# Side-chain replacements in a minibinder against a cupin domain

The target is a cupin type-2 domain-containing protein.

Target sequence: MPKVSKETASQVQEFGPVTDRREEMSGYSVEFVSFGADADLDGPLQSLPGGACQCPHWGYVIAGRMRAVLGDQEEVYQAGDAFYLPPGHRPYVDAGTELLQFSPTDELARTEQAIAEWMSRQQGATA

Starting minibinder sequence: SKAKEARLMARLQADPTWQRLDKRYKKLQGQLDKLEAWLQAHKGDSPLDPKVMEVNAQAAKLKRKIRKILIKMQKMIYNNYFNDN

Predicted starting complex, target first:
Amino acid sequence: MPKVSKETASQVQEFGPVTDRREEMSGYSVEFVSFGADADLDGPLQSLPGGACQCPHWGYVIAGRMRAVLGDQEEVYQAGDAFYLPPGHRPYVDAGTELLQFSPTDELARTEQAIAEWMSRQQGATA
Amino acid sequence: SKAKEARLMARLQADPTWQRLDKRYKKLQGQLDKLEAWLQAHKGDSPLDPKVMEVNAQAAKLKRKIRKILIKMQKMIYNNYFNDN
């Protein structure tokens, strides 16, 4: 029966001030996400369909605070909250926040691929 | 924010590292597309058929290579985004 902690995750990546520590478990990606600065992800997300993240996330706020927008709805999640972020959400995360989240590995990979594919398609169109 | 987006696009498109990653990404994605088309055309075959198993293994290798490239490209996007005013 597998387990993972922040310290044992096998995949560690840094995206600007965001550190993602990830382990894949039975078709799901388990992520411990640390935010070294306020993360307004609206800019990079504007490149996706609907200007929002299409990957569903189930998670828990370990520390700090996250605001998420879905269409015209908005919710604030604080330390101690469990959350579900459906496809189409836009996250705004405070510095010092620590999240635990679970996502289907294929959906997460497709979302990551979509950002870079969109950027690549724009570059290829001008080449 | 549209001005920031345009500056990000211009910097990445001019960056030799981004250009190299993009070229390799397109090549590998083209190879993967062919394998996935083959798998779709043979979706009625046994998943234990040796050829089906081999094509799936090749596709899995390509997906891993593509993911590594996309992670590097994504890092460049976010690093440039957060360093731009």

All structures and binding effects here are computed rather than measured, so any of them may be mistaken.

## Positions along the three binder helices

Step 1 makes the replacement Lys75Met in helix 3 of the starting binder, and predicted binding is essentially unchanged. A positive charge gives way to a flexible nonpolar side chain, but neither version settles into a reliable position on the target, so no contacts can be assigned. The starting design remains the template, the best design so far, on which each new step is built.

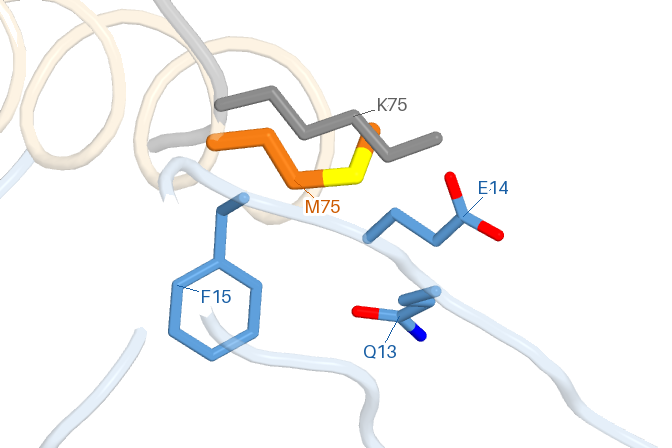
Binder replacement Lys75Met, with the old side chain in gray, the new one in orange, and target residues Gln13, Glu14 and Phe15 in blue. Each close-up shows one of several predicted models, with close polar atoms joined by dashes; the discussion ignores those that don't recur across predictions.

Step 2 combines Gln13Glu in helix 1 with Phe82Asp in helix 3, and the calculation disfavors the pair. The binder gains two negative charges and loses an aromatic ring near its C-terminus. Either could matter, and there is no dependable model of the complex to decide between them.

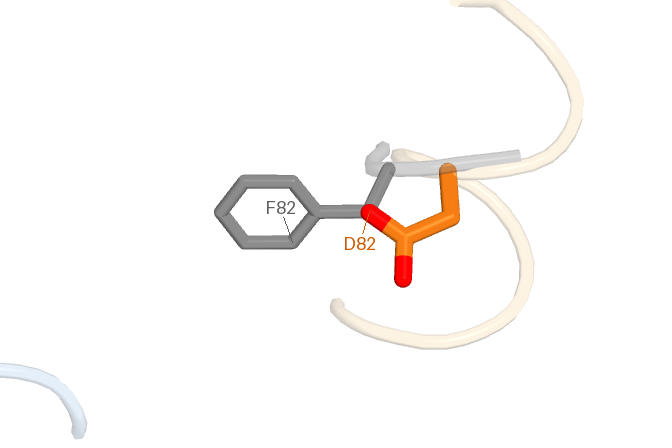
Phe82Asp, with the old binder laid onto the new pose and no target residue near enough to draw.

In step 3, Lys26Asn in helix 2 accompanies Phe82Leu. This variant is predicted to impair binding. Leucine keeps position 82 hydrophobic but lacks the broad, flat face of phenylalanine. The ring itself may be useful, although the binder's placement is still uncertain and the loss of Lys26 could also be responsible.

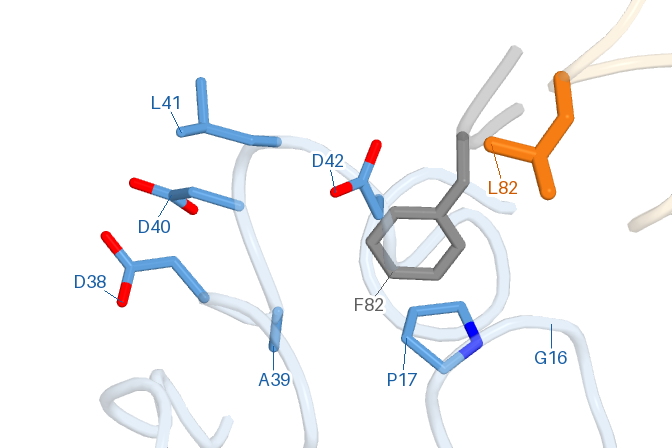
Phe82Leu, shown with target Gly16, Pro17 and the stretch from Asp38 to Asp42.

Step 4, Glu5Asp in helix 1 with Lys26Arg, makes no appreciable difference to the prediction. Both replacements preserve charge, one shortening an acid and the other broadening a basic group, and the binding geometry stays unresolved.

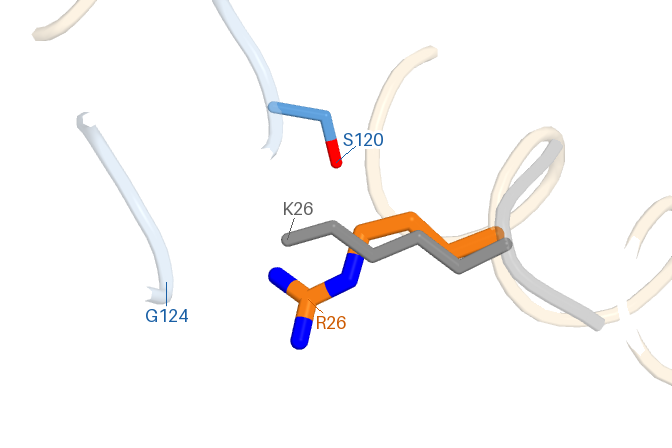
Lys26Arg, shown with target Ser120 and Gly124.

Step 5 introduces two neutral amides through Lys26Gln and Phe82Asn, and is disfavored by the calculation. There are again no trustworthy contacts to read. All three variants lacking binder Phe82 fall behind the template, which suggests a role for the ring, though each also carries a second replacement.

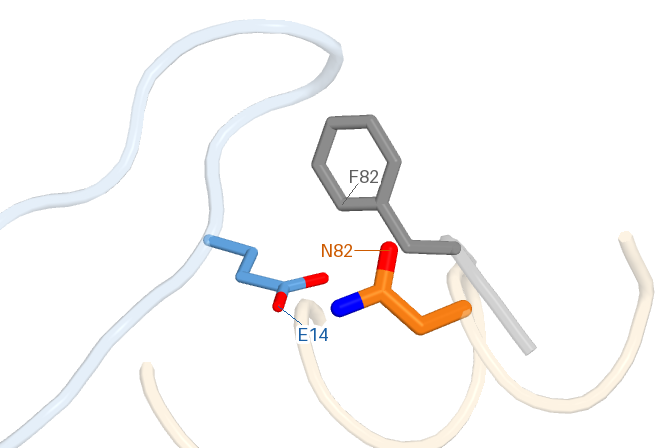
Phe82Asn and target Glu14, with the old binder superimposed on the new pose.

For step 6, Tyr25His in helix 2 is paired with Arg67Gln in helix 3, and predicted binding is impaired. One replacement shrinks an aromatic side chain and the other removes a positive charge. With the binder still poorly located on the target, the structure offers no explanation.

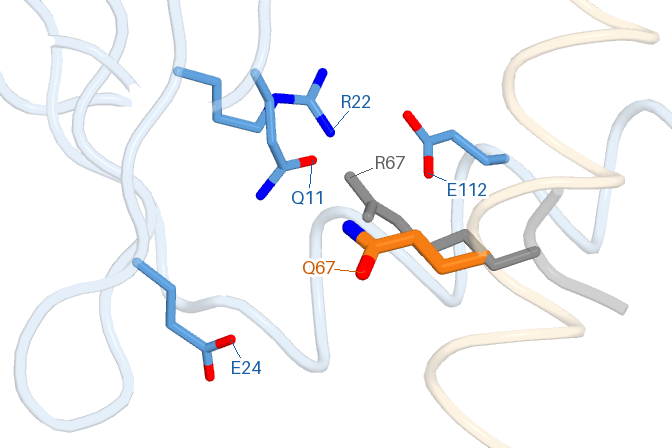
Arg67Gln, shown with target Gln11, Arg22, Glu24 and Glu112.

Step 7 places Ile71Tyr and Tyr81Gln in helix 3. The calculation disfavors them. A branched aliphatic residue becomes a bulky phenol, while a phenol farther along becomes a polar amide. Neither can be singled out, since no reliable interface emerges.

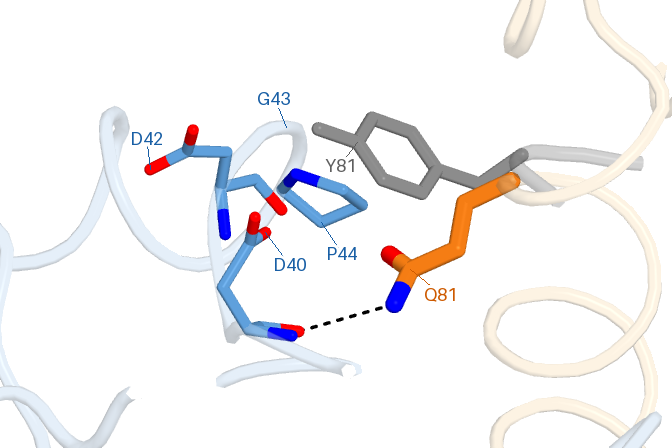
Tyr81Gln, shown with target Asp40, Asp42, Gly43 and Pro44.

Step 8 joins Glu5Leu to Tyr25His and comes out about level with the template, still without a well-defined complex. Because His25 is tolerated here, Arg67Gln becomes the likelier cause of the setback in step 6. That inference is tentative, as a benefit from Leu5 could be hiding a cost from His25.

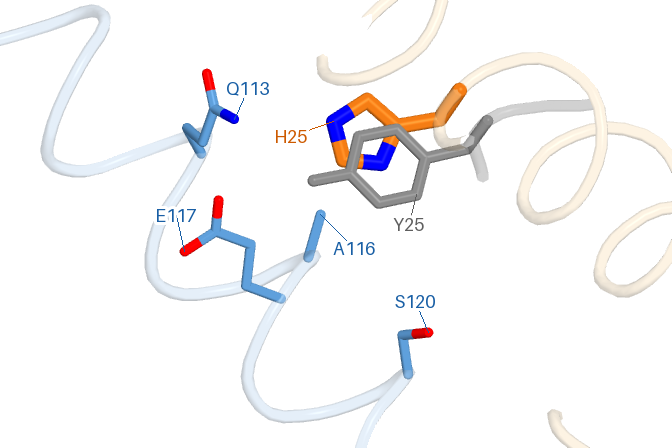
Tyr25His, shown with target Gln113, Ala116, Glu117 and Ser120.

With Gln13Arg and Lys26Arg, step 9 leaves predicted binding much as it was. An extra positive charge on helix 1, alongside a conservative exchange on helix 2, does not fix the binder in place. The template is still the starting sequence.

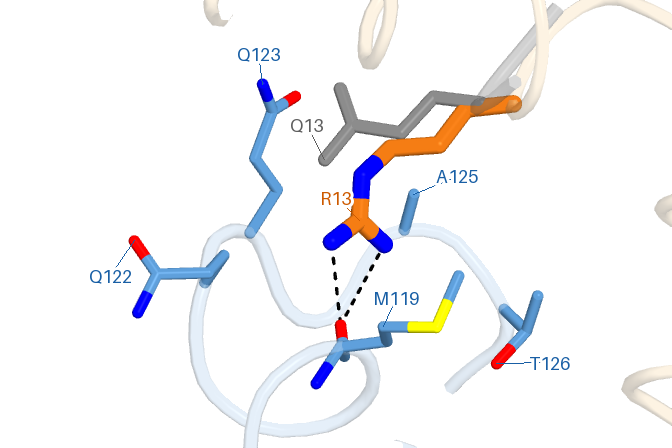
Gln13Arg, shown with target Met119, Gln122, Gln123, Ala125 and Thr126.

Step 10 makes the single replacement Glu5Met, which is predicted to improve binding greatly. The complex now takes on a definite arrangement, with binder Met5 resting against target Pro44. A flexible, uncharged side chain plausibly suits the nonpolar proline ring better than the carboxylate of glutamate or aspartate does.

Hydrophobicity may not be the whole explanation, because leucine at this position brings no net gain in step 8. Methionine's longer, unbranched shape may fit better, or His25 may obscure leucine's effect. The Met5 variant becomes the template.

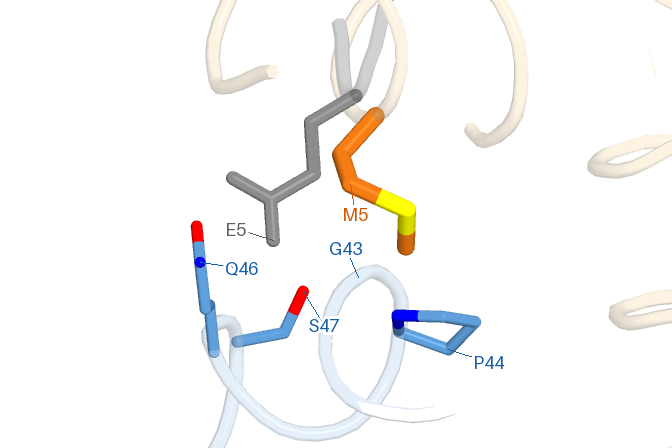
Glu5Met, shown with target Gly43, Pro44, Gln46 and Ser47.

## Helix 3 and the target surface facing it

Step 11 brings Met73Thr and Lys75Asn into helix 3, and the pair is predicted to impair binding severely. In the template, binder Met73 only grazes target Ala116 and Ser120, while Lys75 lies against target Phe15. After the replacements, the binder no longer has a reliable placement.

Threonine and asparagine are both shorter than the residues they replace and less inclined to form helices, so they may cost both contact and helix stability. The neutral result for Lys75Met in step 1 cannot apportion the effect, since that variant had no defined interface to lose.

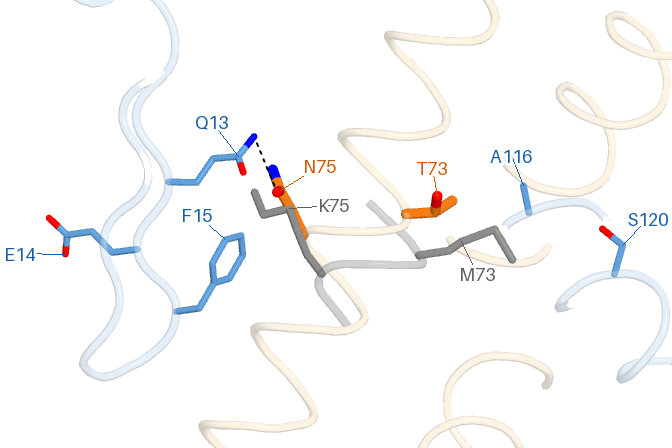
Lys75Asn and Met73Thr, shown with target Gln13, Glu14, Phe15, Ala116 and Ser120.

Step 12 removes a single hydroxyl through Tyr81Phe and is disfavored by the calculation. Either ring sits against target Gly43 and Pro44, so the local contacts do not explain the result. Farther away, binder Gln74 loses its hydrogen bonds to the backbone of target Thr111 and Ile115, along with its contact with Gln113. Binder Met9 and Lys26 newly touch target Gln122 and Ser120, respectively. The hydroxyl may influence how the whole binder sits, and Tyr81 is kept.

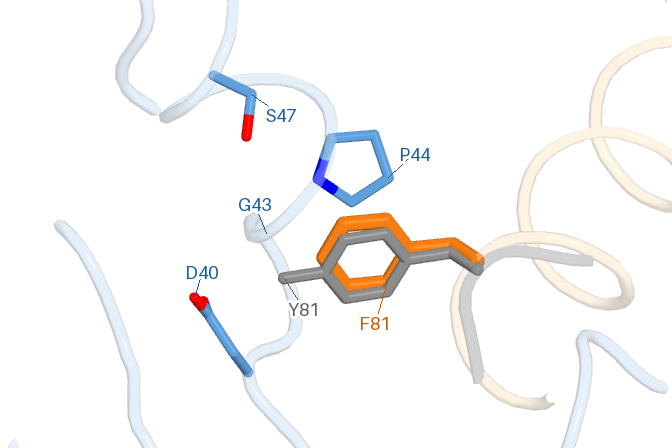
Tyr81Phe, shown with target Asp40, Gly43, Pro44 and Ser47.

In step 13, Ile71Arg and Gln74Met alter neighboring turns of helix 3. The calculation strongly favors the combination. Binder Ile71 simply leans on target Glu112, whereas Arg71 reaches the target's strands. There it forms a salt bridge with Asp20, hydrogen-bonds to the backbone of Gln11 and Asp20, and lies along Gln11, Gln13 and Arg22. The nearby positive charge of target Arg22 is a possible cost.

Binder Met74 gives up glutamine's hydrogen bonds to the target's helical backbone and instead nestles against Glu112, Ile115 and Ala116. A nonpolar side chain may be more suitable here, because backbone groups in a helix mostly have partners already. Other contacts shift too, with binder Leu8 meeting target Met119 and binder Trp18 losing its hydrogen bond to target Gln123. The two contributions cannot be separated, and both replacements enter the template.

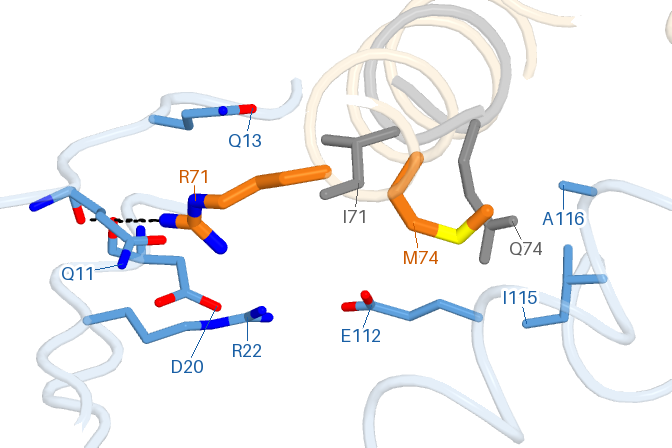
Gln74Met and Ile71Arg, shown with target Gln11, Gln13, Asp20, Arg22, Glu112, Ile115 and Ala116.

## The target's C-terminal helix and adjoining patches

Step 14 couples Asp22Asn in helix 2 with Leu70Trp in helix 3, and predicted binding is sharply impaired. Binder Asn22 keeps the hydrogen bond that aspartate makes to target Ser120 and adds one to Gln123. Binder Leu70 contacts target Glu112 and Gln113, while the much larger Trp70 meets Gln113 and Ala116.

Although several contacts form around target Gln122 and Gln123, binder Met9 parts from target Trp118 and binder Leu12 from target Met119. One reading is that the indole displaces the binder, exchanging hydrophobic packing for less valuable polar contacts, but Asn22 could also drive the shift. Neither replacement is retained.

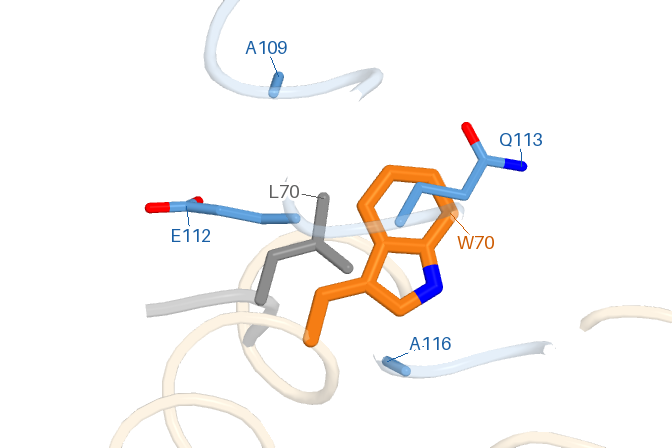
Leu70Trp, shown with target Ala109, Glu112, Gln113 and Ala116.

Step 15, Leu8Gln in helix 1 with Arg71Val, is strongly disfavored by the calculation. Binder Leu8 rests on target Met119, but the polar Gln8 finds no lasting partner. Val71 touches only target Gln13, having neither the length nor the charge to preserve arginine's salt bridge and backbone hydrogen bonds. Both losses probably contribute, and a new hydrogen bond from binder Tyr81 to the backbone of target Gly43 does not appear to compensate. The template stays as it is.

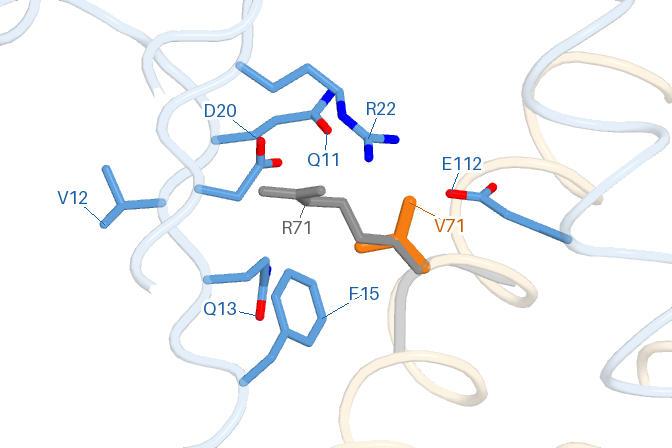
Arg71Val, shown with target residues including Gln11, Gln13, Asp20 and Arg22.

Tyr25Glu and Tyr78Phe make up step 16, which is about neutral for predicted binding. On helix 3, binder Phe78 covers target Phe15, Leu41 and Pro44 just as tyrosine does, suggesting that the ring is what this patch needs. Binder Glu25 keeps tyrosine's hydrogen bond and packing with target Gln113 but loses both with Glu117, as might be expected between like charges.

New interactions may balance that loss, among them a hydrogen bond from binder Gln29 to target Gln113 and a salt bridge from binder Lys63 to target Asp106. The replacements are not carried forward.

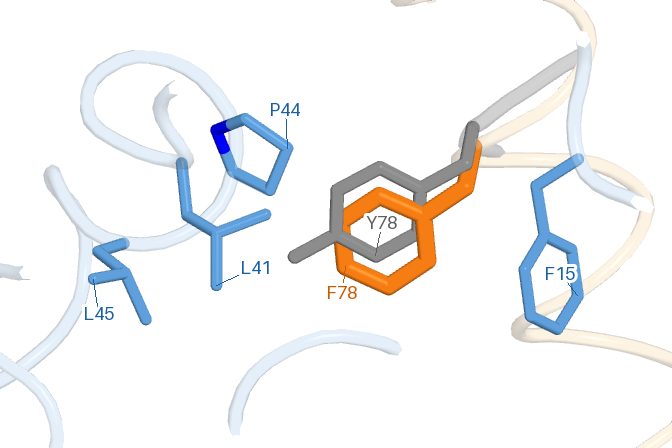
Tyr78Phe, shown with target Phe15, Leu41, Pro44 and Leu45.

Step 17 pairs Met9Arg in helix 1 with Tyr25Met in helix 2, and together they are predicted to improve binding. Like methionine, binder Arg9 lies against target Trp118 and Met119. It loses touch with Gln123 but adds a hydrogen bond to the Trp118 backbone. Arginine's aliphatic stem and polar tip plausibly allow it to do both jobs.

Binder Met25 still contacts target Gln113, without tyrosine's hydrogen bonds to Gln113 and Glu117. Binder Met5 now reaches target Trp118, and the Gln29 and Lys63 interactions of step 16 reappear. Since those two also occur in a neutral variant, they seem unlikely to explain the gain alone. Neither replacement is tested separately, and both are kept.

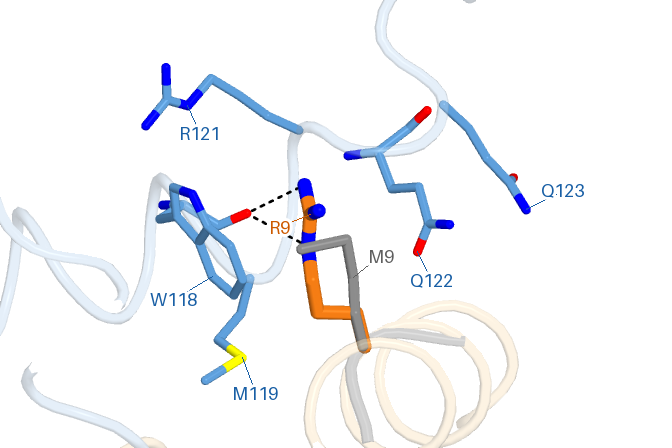
Met9Arg, shown with target Trp118, Met119, Arg121, Gln122 and Gln123.

## The interface as a whole

The highest-ranked design is that of step 17, which carries Glu5Met, Met9Arg, Tyr25Met, Ile71Arg and Gln74Met. It is predicted to bind far better than the starting design, with a confidently modelled interface.

Final minibinder sequence: SKAKMARLRARLQADPTWQRLDKRMKKLQGQLDKLEAWLQAHKGDSPLDPKVMEVNAQAAKLKRKIRKILRKMMKMIYNNYFNDN

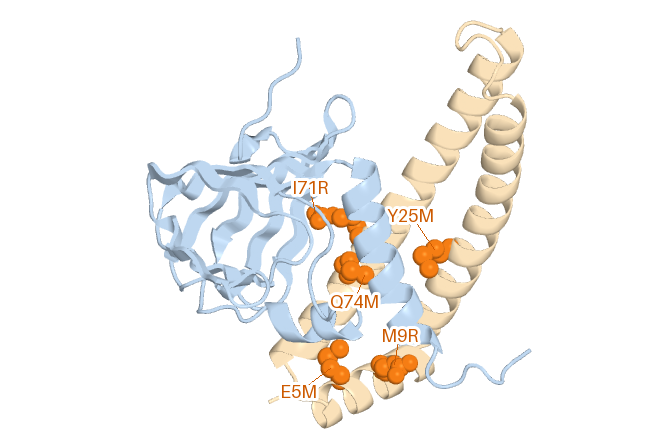
The whole final complex, with the target in pale blue, the binder in pale orange and the side chains that differ from the start as orange spheres.

Along the target's C-terminal helix, the predictions favor nonpolar cover for Ile115, Ala116, Trp118 and Met119. Binder Met5, Leu8, Leu12, Trp18, Met73, Met74 and Ile77 supply it, and Arg9 combines packing with a backbone hydrogen bond. Methionine at position 5 has the clearest support, as the only favored replacement made on its own. Medium-sized side chains, binder Met25 and Leu70, sit beside target Gln113.

At the target's acidic sites, the predictions favor long basic side chains. Binder Arg71 pairs with target Asp20, Arg67 with Glu24, and Lys63 with Asp106.

Around target Phe15, Leu41 and Pro44, they favor aromatic rings. Binder position 78 appears to accept tyrosine or phenylalanine, whereas position 81 prefers tyrosine, which hydrogen-bonds to the backbone of target Gly43 in the final model. Binder Phe82 spans target Phe15, Gly16, Pro17 and Leu41, consistent with the poorer showing of the aspartate, leucine and asparagine variants.

The calculations argue against removing the hydroxyl of binder Tyr81. With less certainty, because the evidence comes from paired replacements, they also argue against losing Phe82, shortening Arg67 or Arg71, making Leu8 polar, placing tryptophan at position 70, and putting short polar residues at positions 73 and 75.